# Designing a nanobody against ribosome-recycling factor

The target is ribosome-recycling factor from Bacteroidota, possibly a single domain of it.

Target sequence: MIRLFLPPLTEERRKELVKKCQGEGEHSKIAIRNIRRDAIEHIKKLQKNGLSEDAAKDAEADMQQITDKFTAQVEKHLDAKEKEIMSV

Starting nanobody, numbered sequentially along the chain: QVQLQESGGGLVQPGGSLRLSCAASGRIFSILFASWFRQAPGKEREFVAVALAGGTQTFYADSVQGRFTVSRDDAKNTVYLQMNSLKPEDTAVYYCAILAITPGGRSESYWGQGTQVTVSS

Folding the sequences together gives this model.
Amino acid sequence: MIRLFLPPLTEERRKELVKKCQGEGEHSKIAIRNIRRDAIEHIKKLQKNGLSEDAAKDAEADMQQITDKFTAQVEKHLDAKEKEIMSV
Amino acid sequence: QVQLQESGGGLVQPGGSLRLSCAASGRIFSILFASWFRQAPGKEREFVAVALAGGTQTFYADSVQGRFTVSRDDAKNTVYLQMNSLKPEDTAVYYCAILAITPGGRSESYWGQGTQVTVSS
């Protein structure tokens, strides 16, 4: 096995990588919440131009589900990445 | 910069069909909403249809429900409006609008310049 340009990982170095991954995960969750807020504001603009109130409520509910799903996917990905880093 | 280009407009007889396309160019991570609006001469711009991210949720103005279908191809960053059973009342400039997520995780609204649809005998 050839390991050119890849130094051995110490436990401290693995912990640093996990901390970086957690930070990236938190930034992703914050961005998803901001996008949800912008999407809800966009739906209100659609209502002003003729989207019905009932359709707007359905669209907001769907955006909530979509953002919850993305947040859960971020958590699942982060957990898998941490386990991968720590297993080596 | 993201730019939208509509195409597929034209002159069609009542009862006919047209398919509008809206291609987004530039760096887009994802399209959150893909919408169509229209504006007839002397009237305010009105909502026509919207497709949400996730692929299955679409909403329509009552005046086009059952005749128009909005769809999207996220691999091509392209939005479509299939217009069937066209009526003279559908004559308007049709605009594509999107709310997109760009690299860096920000959302931005973009509008096309419009394409003319004319329904007359």

All structures and binding effects described here are computed predictions, and none has been measured.

## Trial 1: S to F at position 109

The binder's S109, in the CDR3 loop, only grazes the target's H42. Would a variant with F here outcompete the reference, meaning the best design so far, which for now is the starting nanobody?

Prediction: No, it would plausibly lose by a wide margin. No reliable bound structure emerges, so the cause is uncertain, but a bulky ring may not fit where the small serine sits.

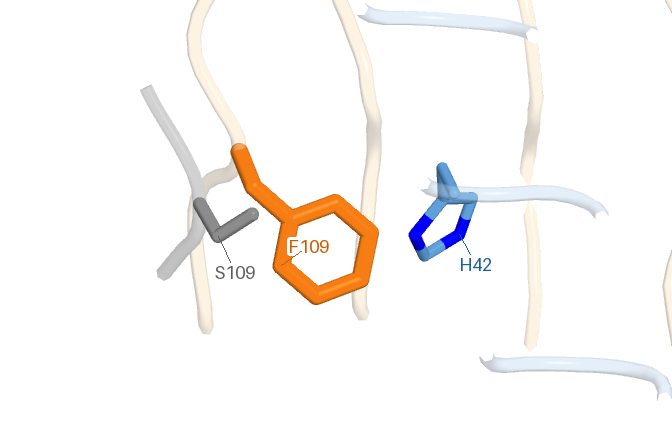
S to F at binder position 109 beside the target's H42, with the old side chain in gray, the new one in orange and target residues in blue. Here and below, any dashes link polar atoms that lie close in one sampled model; the discussion ignores those that don't recur across predictions.

## Trial 2: Q to F at position 57

In CDR2, the binder's Q57 rests against the target's D62 and hydrogen bonds to it. If you tried F here, what would you anticipate for binding?

Prediction: A decline, with no dependable placement on the target. Phenylalanine cannot replace the hydrogen bond, and its nonpolar ring is probably a poor neighbor for a charged carboxylate.

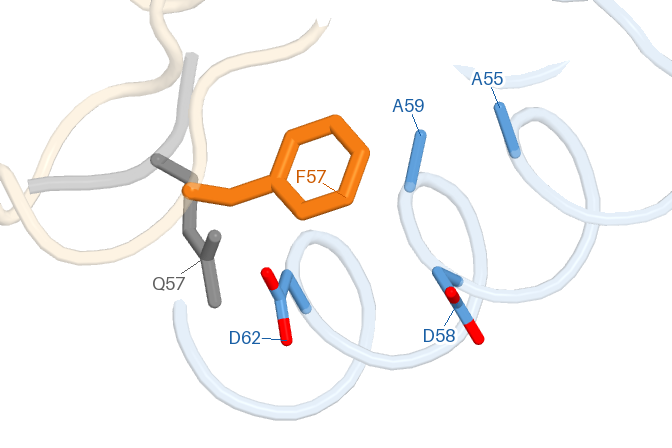
Q to F at binder position 57, with the target's A55, D58, A59 and D62.

## Trial 3: L to Y at position 99

The binder's L99, in CDR3, lies against the target's A39 and H42. Does Y at this position damage the interface?

Prediction: Yes, binding likely suffers badly. The variant has no trustworthy bound structure to inspect. Leucine sits against a helix here, and a longer, rigid tyrosine may need more room than that surface allows.

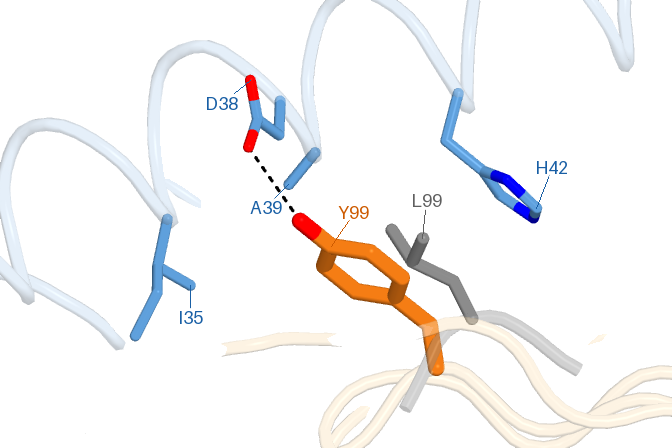
L to Y at binder position 99, with the target's I35, D38, A39 and H42.

## Trial 4: I to N at position 101

Also in CDR3, the binder's I101 makes a hydrophobic contact with the target's I35. Which way does affinity move with N in its place?

Prediction: Sharply downward, and the binder finds no convincing position. Asparagine is similar in size but polar, and the target's isoleucine side chain offers no hydrogen bond to repay the likely cost of shedding water.

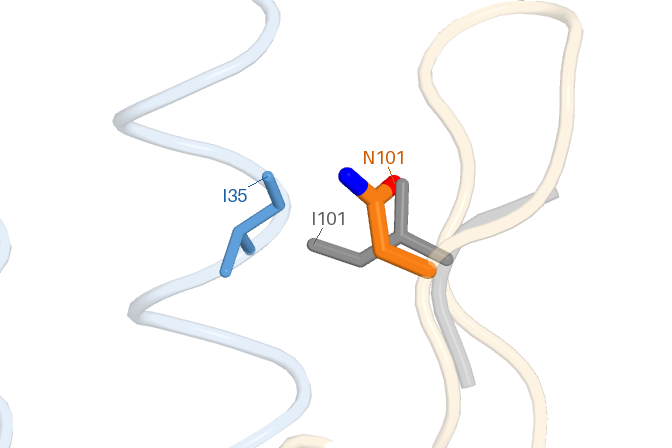
I to N at binder position 101, with the target's I35.

## Trial 5: F to I at position 33

The binder's F33, in CDR1, nestles among the target's A39, H42, I43 and M63, a largely nonpolar patch. Is the binder weaker or stronger with I here?

Prediction: Much stronger, and this variant becomes the reference. I33 touches the same target residues, while the binder's L99 now also reaches the target's D38. The contacts alone hardly explain so large a gain. The smaller, branched side chain may fit the patch better and let neighboring loops settle closer.

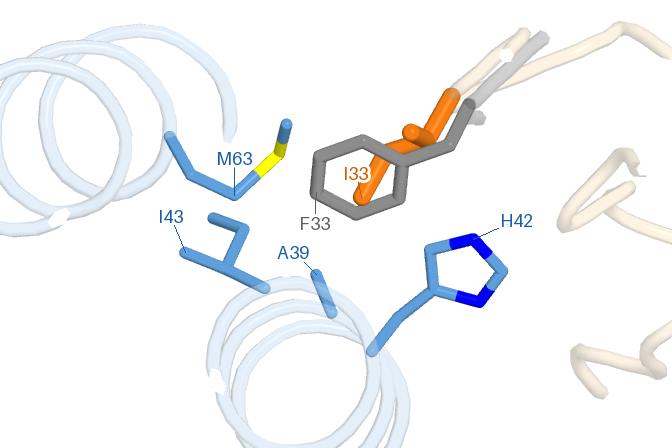
F to I at binder position 33, with the target's A39, H42, I43 and M63.

## Trial 6: Q to R at position 57

In the new reference, the binder's Q57 leans on the target's D62 without a hydrogen bond. Would the R variant outcompete it?

Prediction: Plausibly not; they look evenly matched, so Q57 stays. R57 keeps the contact and adds a salt bridge to the target's D62. Water competes for charges at a protein surface, which may be why the new pairing brings no net gain.

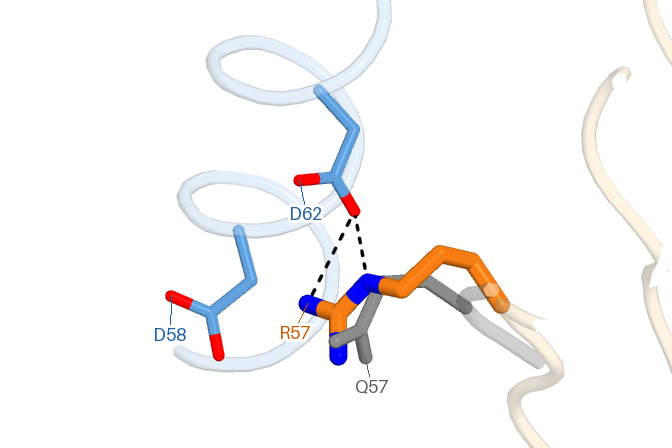
Q to R at binder position 57, with the target's D58 and D62.

## Trial 7: L to I at position 52, L to A at 99, I to V at 101 and S to I at 109

The binder's L52, in CDR2, contacts the target's A59 and M63. In CDR3, L99 lies on the target's D38, A39 and H42, I101 meets its I35, and S109 skims its H42. What would you anticipate from these four mutations together?

Prediction: A steep decline, with no credible bound arrangement. Shortening the side chains at 99 and 101 may strip away hydrophobic packing, while the branched residues at 52 and 109 may fit poorly. The trial cannot separate these effects.

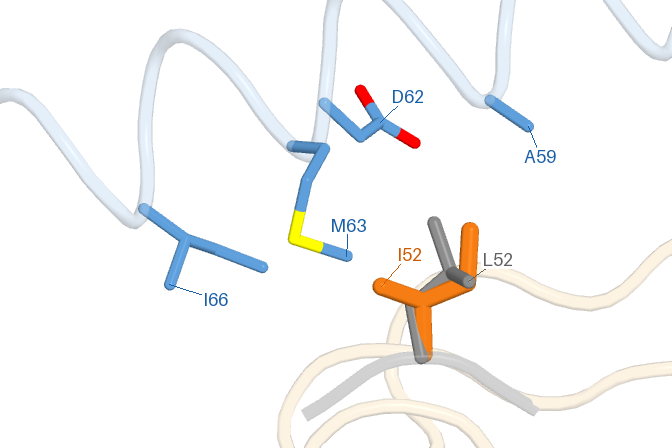
L to I at binder position 52, with the variant laid onto the earlier design's pose beside the target's A59, D62, M63 and I66.

## Trial 8: I to S at position 101

The binder's I101 still sits against the target's I35. Does S here harm the interface?

Prediction: Yes, binding likely suffers. S101 hardly reaches the target's I35, and the binder's L32 picks up that contact while losing the target's M63. Both polar replacements at 101 fare worse than isoleucine, which suggests that this spot needs a nonpolar side chain.

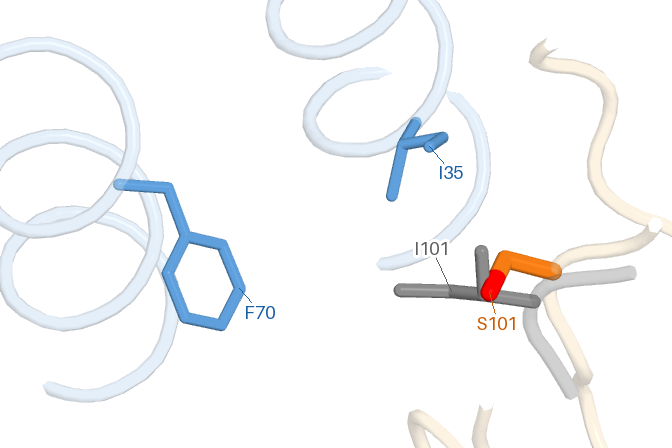
I to S at binder position 101, with the target's I35 and F70.

## Trial 9: F to L at position 59

The ring of the binder's F59, in CDR2, spreads across the target's L51, A55, D58 and A59. In which direction does affinity move with L?

Prediction: Downward. L59 keeps the target's L51 and A55 but loses its D58 and A59. Leucine is still hydrophobic, but it seems too small to cover the helix surface that the broad ring spans.

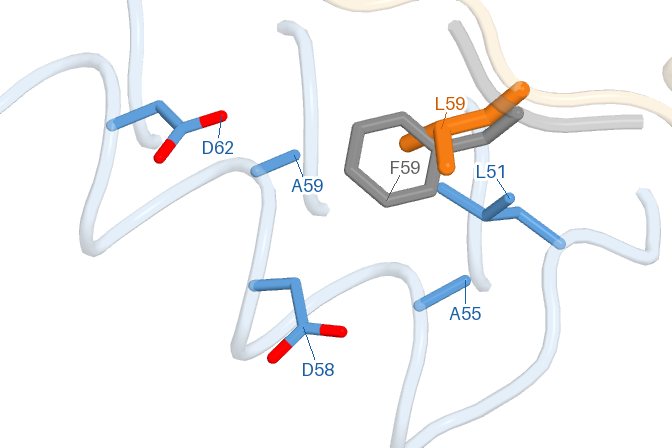
F to L at binder position 59, with the target's L51, A55, D58, A59 and D62.

## Trial 10: I to P at position 33

The binder's I33 occupies the patch formed by the target's A39, H42, I43 and M63. Weaker or stronger: the binder with P here?

Prediction: Far weaker, and no reliable complex is obtained. Proline has less reach, lacks a backbone NH and restricts the chain, so it may both underfill the patch and distort CDR1.

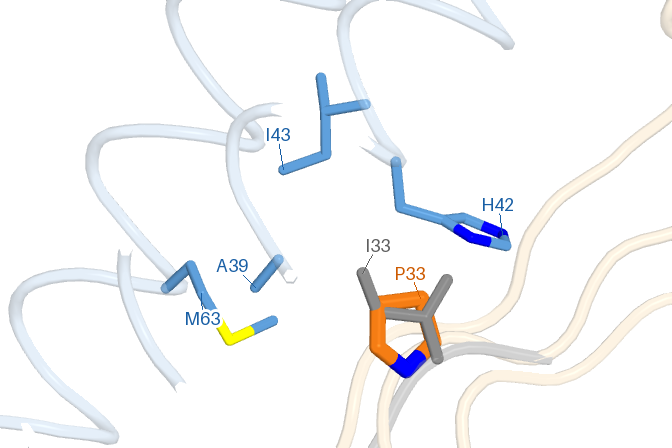
I to P at binder position 33, with the variant laid onto the earlier design's pose beside the target's A39, H42, I43 and M63.

## Trial 11: L to M at position 52

The binder's L52 touches the target's A59 and M63. Would a variant with M beat the reference?

Prediction: Plausibly not; the two look about equal, and L52 stays. M52 holds the target's A59 but not its M63, and the binder's L99 loses the target's D38. A flexible hydrophobic residue of similar size appears to serve adequately despite these losses.

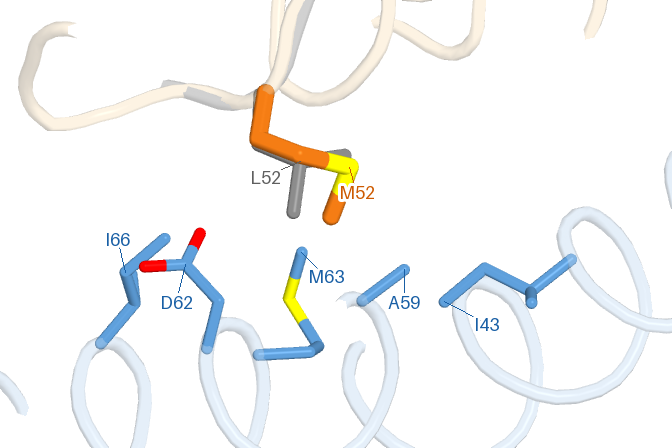
L to M at binder position 52, with the target's I43, A59, D62, M63 and I66.

## Trial 12: A to K at position 53

The binder's A53, in CDR2, only brushes the target's I66. If you tried K, what outcome would you expect?

Prediction: An improvement, making this variant the reference. K53 likewise just brushes the target's I66 and forms no salt bridge. Elsewhere, the binder's L32 gains the target's F70, and its Q57 eases off the target's D62. The lysine's own contacts do not explain the gain, which may come from a small shift in how the loops sit.

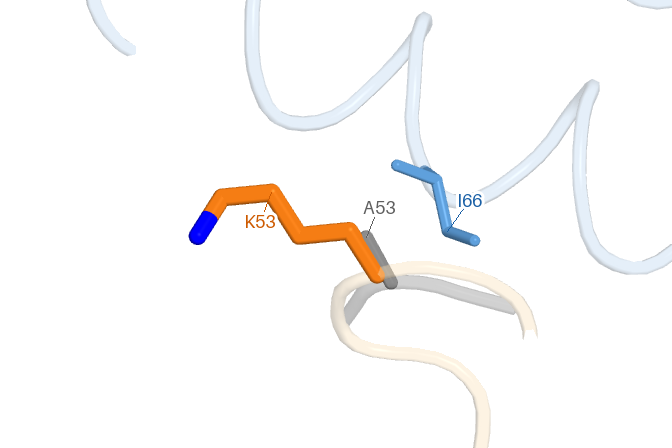
A to K at binder position 53, with the target's I66.

## Trial 13: Q to R at position 57, F to H at 59, I to V at 98 and G to R at 105

The binder's Q57 now only skims the target's D58 and D62, while F59 covers the target's A55, D58 and A59. In CDR3, I98 grazes the target's H42, and G105 its A31 and I35. Does this set of mutations damage the interface?

Prediction: Yes, binding likely weakens, despite several new contacts. R57 forms a salt bridge with the target's D62, R105 rests on its S28 and A31, and V98 still only grazes its H42. The binder's L52 and K53 gain the target's D62 and F70, respectively, and its S109 hydrogen bonds to the target's H42.

H59, however, contacts the target's L51 and A55 and gives up its D58 and A59, as leucine does in trial 9. That makes the loss of phenylalanine a reasonable suspect, though the mutations are not separated.

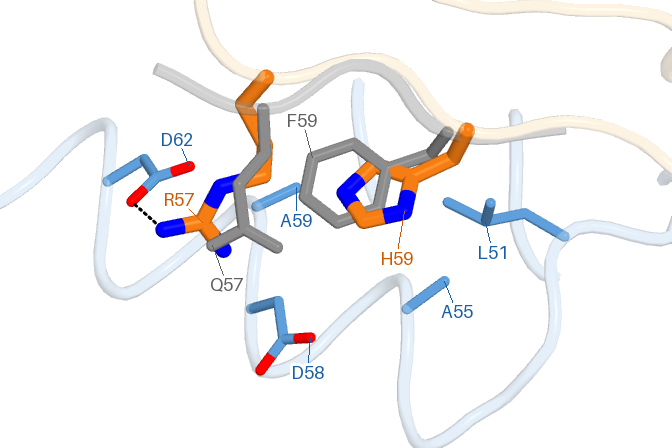
F to H at binder position 59 and Q to R at 57, with the target's L51, A55, D58, A59 and D62.

## Trial 14: I to T at position 98

The binder's I98 makes only glancing contact with the target's H42. Where does affinity go with T?

Prediction: Nowhere; it stays about level, and I98 is retained. T98 is just as marginal a contact. This side chain probably contributes too little to the interface for its polarity to matter much.

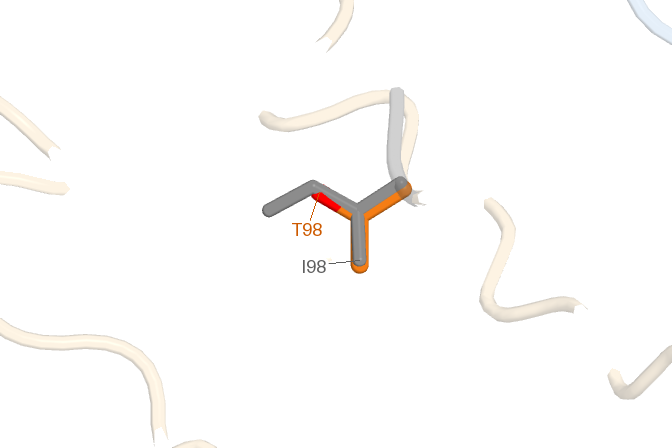
I to T at binder position 98, with no target residue close enough to be drawn.

## Trial 15: F to S at position 29, T to G at 56, Q to R at 57 and G to L at 105

The binder's F29, in CDR1, has no lasting contact with the target. T56, in CDR2, skims the target's D62, Q57 its D58 and D62, and G105 its A31 and I35. Is the binder weaker or stronger with these mutations?

Prediction: Stronger, and all four pass into the reference. R57 lies against the target's D58, forms salt bridges with its D58 and D62, and makes a hydrogen bond involving the backbone with D62. L105 covers the target's S28, A31 and I35. S29 makes no lasting contact, and G56 only brushes the target's D62 and I66. The binder's S35 now hydrogen bonds to the target's H42, and its L52 and K53 gain the target's D62 and F70, respectively.

Arginine alone makes no difference in trial 6, so the flexible glycine beside it may help it reach both aspartates. Leucine also adds nonpolar surface where glycine has none. No single mutation can claim the gain.

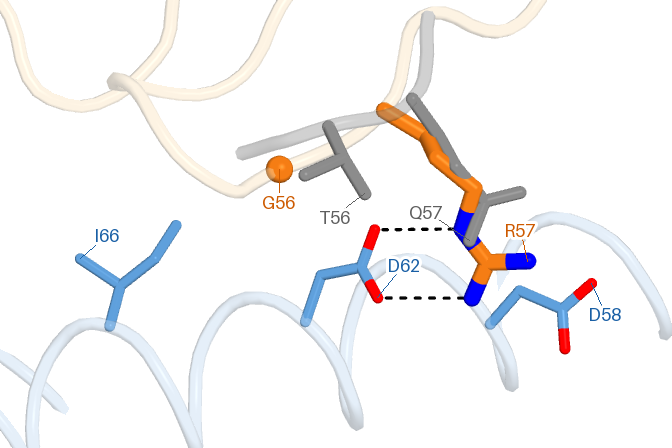
Q to R at binder position 57 and T to G at 56, with the target's D58, D62 and I66.

## Trial 16: I to V at position 31, I to F at 33, K to A at 53 and R to Q at 57

The binder's I31, in CDR1, has no persistent target contact. I33 sits among the target's A39, H42, I43 and M63, K53 lies on its F70, and R57 pairs with its D58 and D62. Would this variant outcompete the reference?

Prediction: No, it would plausibly lose heavily. V31 has no persistent contact either, and F33 meets the same residues as isoleucine. A53 only grazes the target's I66, while Q57 touches its D62 without salt bridges. The binder's L32, S35 and L52 lose the target's F70, H42 and M63, respectively, although its S107 gains contact with the target's I35. The drop agrees with trials 5 and 12, whose mutations are undone here, but it cannot be divided among the four changes.

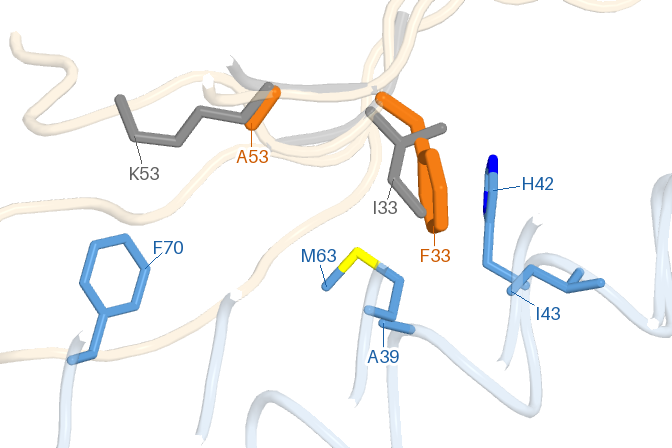
I to F at binder position 33 and K to A at 53, with the target's A39, H42, I43, M63 and F70.

## The final design

The best design is the variant from trial 15. It has a confidently modelled interface and is predicted to bind far better than the starting nanobody. It carries F to S at position 29, F to I at 33, A to K at 53, T to G at 56, Q to R at 57 and G to L at 105.

Final sequence: QVQLQESGGGLVQPGGSLRLSCAASGRISSILIASWFRQAPGKEREFVAVALKGGGRTFYADSVQGRFTVSRDDAKNTVYLQMNSLKPEDTAVYYCAILAITPGLRSESYWGQGTQVTVSS

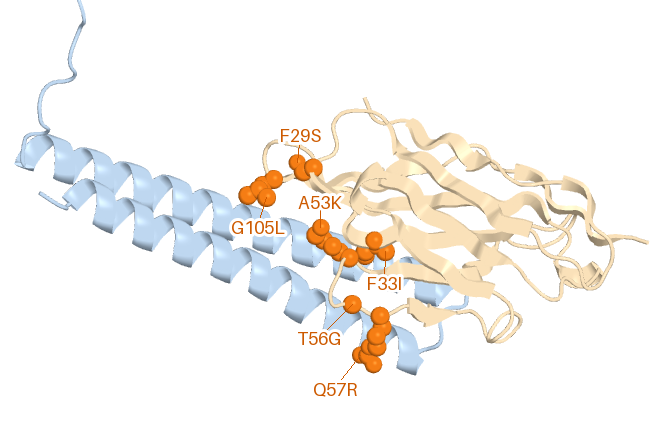
The whole final complex, with the target in pale blue, the binder in pale orange and the side chains that differ from the start as orange spheres.

## What this target wants from a binder

The predictions favor well-fitted hydrophobic side chains against the target's helices. Binder position 33 does best with isoleucine against the target's A39, H42, I43 and M63. Position 99 suits leucine over the target's D38, A39 and H42, and 101 suits isoleucine by its I35 and F70. Position 59 prefers a broad phenylalanine ring across the target's L51, A55, D58 and A59, while 52 accepts leucine or methionine by the target's A59.

Lysine at binder position 53 is favored over alanine, and it ends up beside the binder's L32 on the target's F70. Arginine at 57 complements the target's D58 and D62, and leucine at 105 extends the interface to its S28 and A31, but their predicted benefit appears only as part of a group with G56 and S29.

Other contacts go untested by mutation. The binder's framework residues F37, F47 and V50 cover the target's L46, with F47 also reaching its N49 to L51 stretch and forming a backbone hydrogen bond with N49. The binder's S35 and S107 hydrogen bond to the target's H42 and D38, respectively.

The predictions argue against proline or phenylalanine at binder position 33, phenylalanine at 57 or 109, leucine at 59, tyrosine at 99 and small polar residues at 101. They also suggest that a new salt bridge or added contacts need not improve binding, and that side chains touching the same target residues can differ greatly in how well they fit.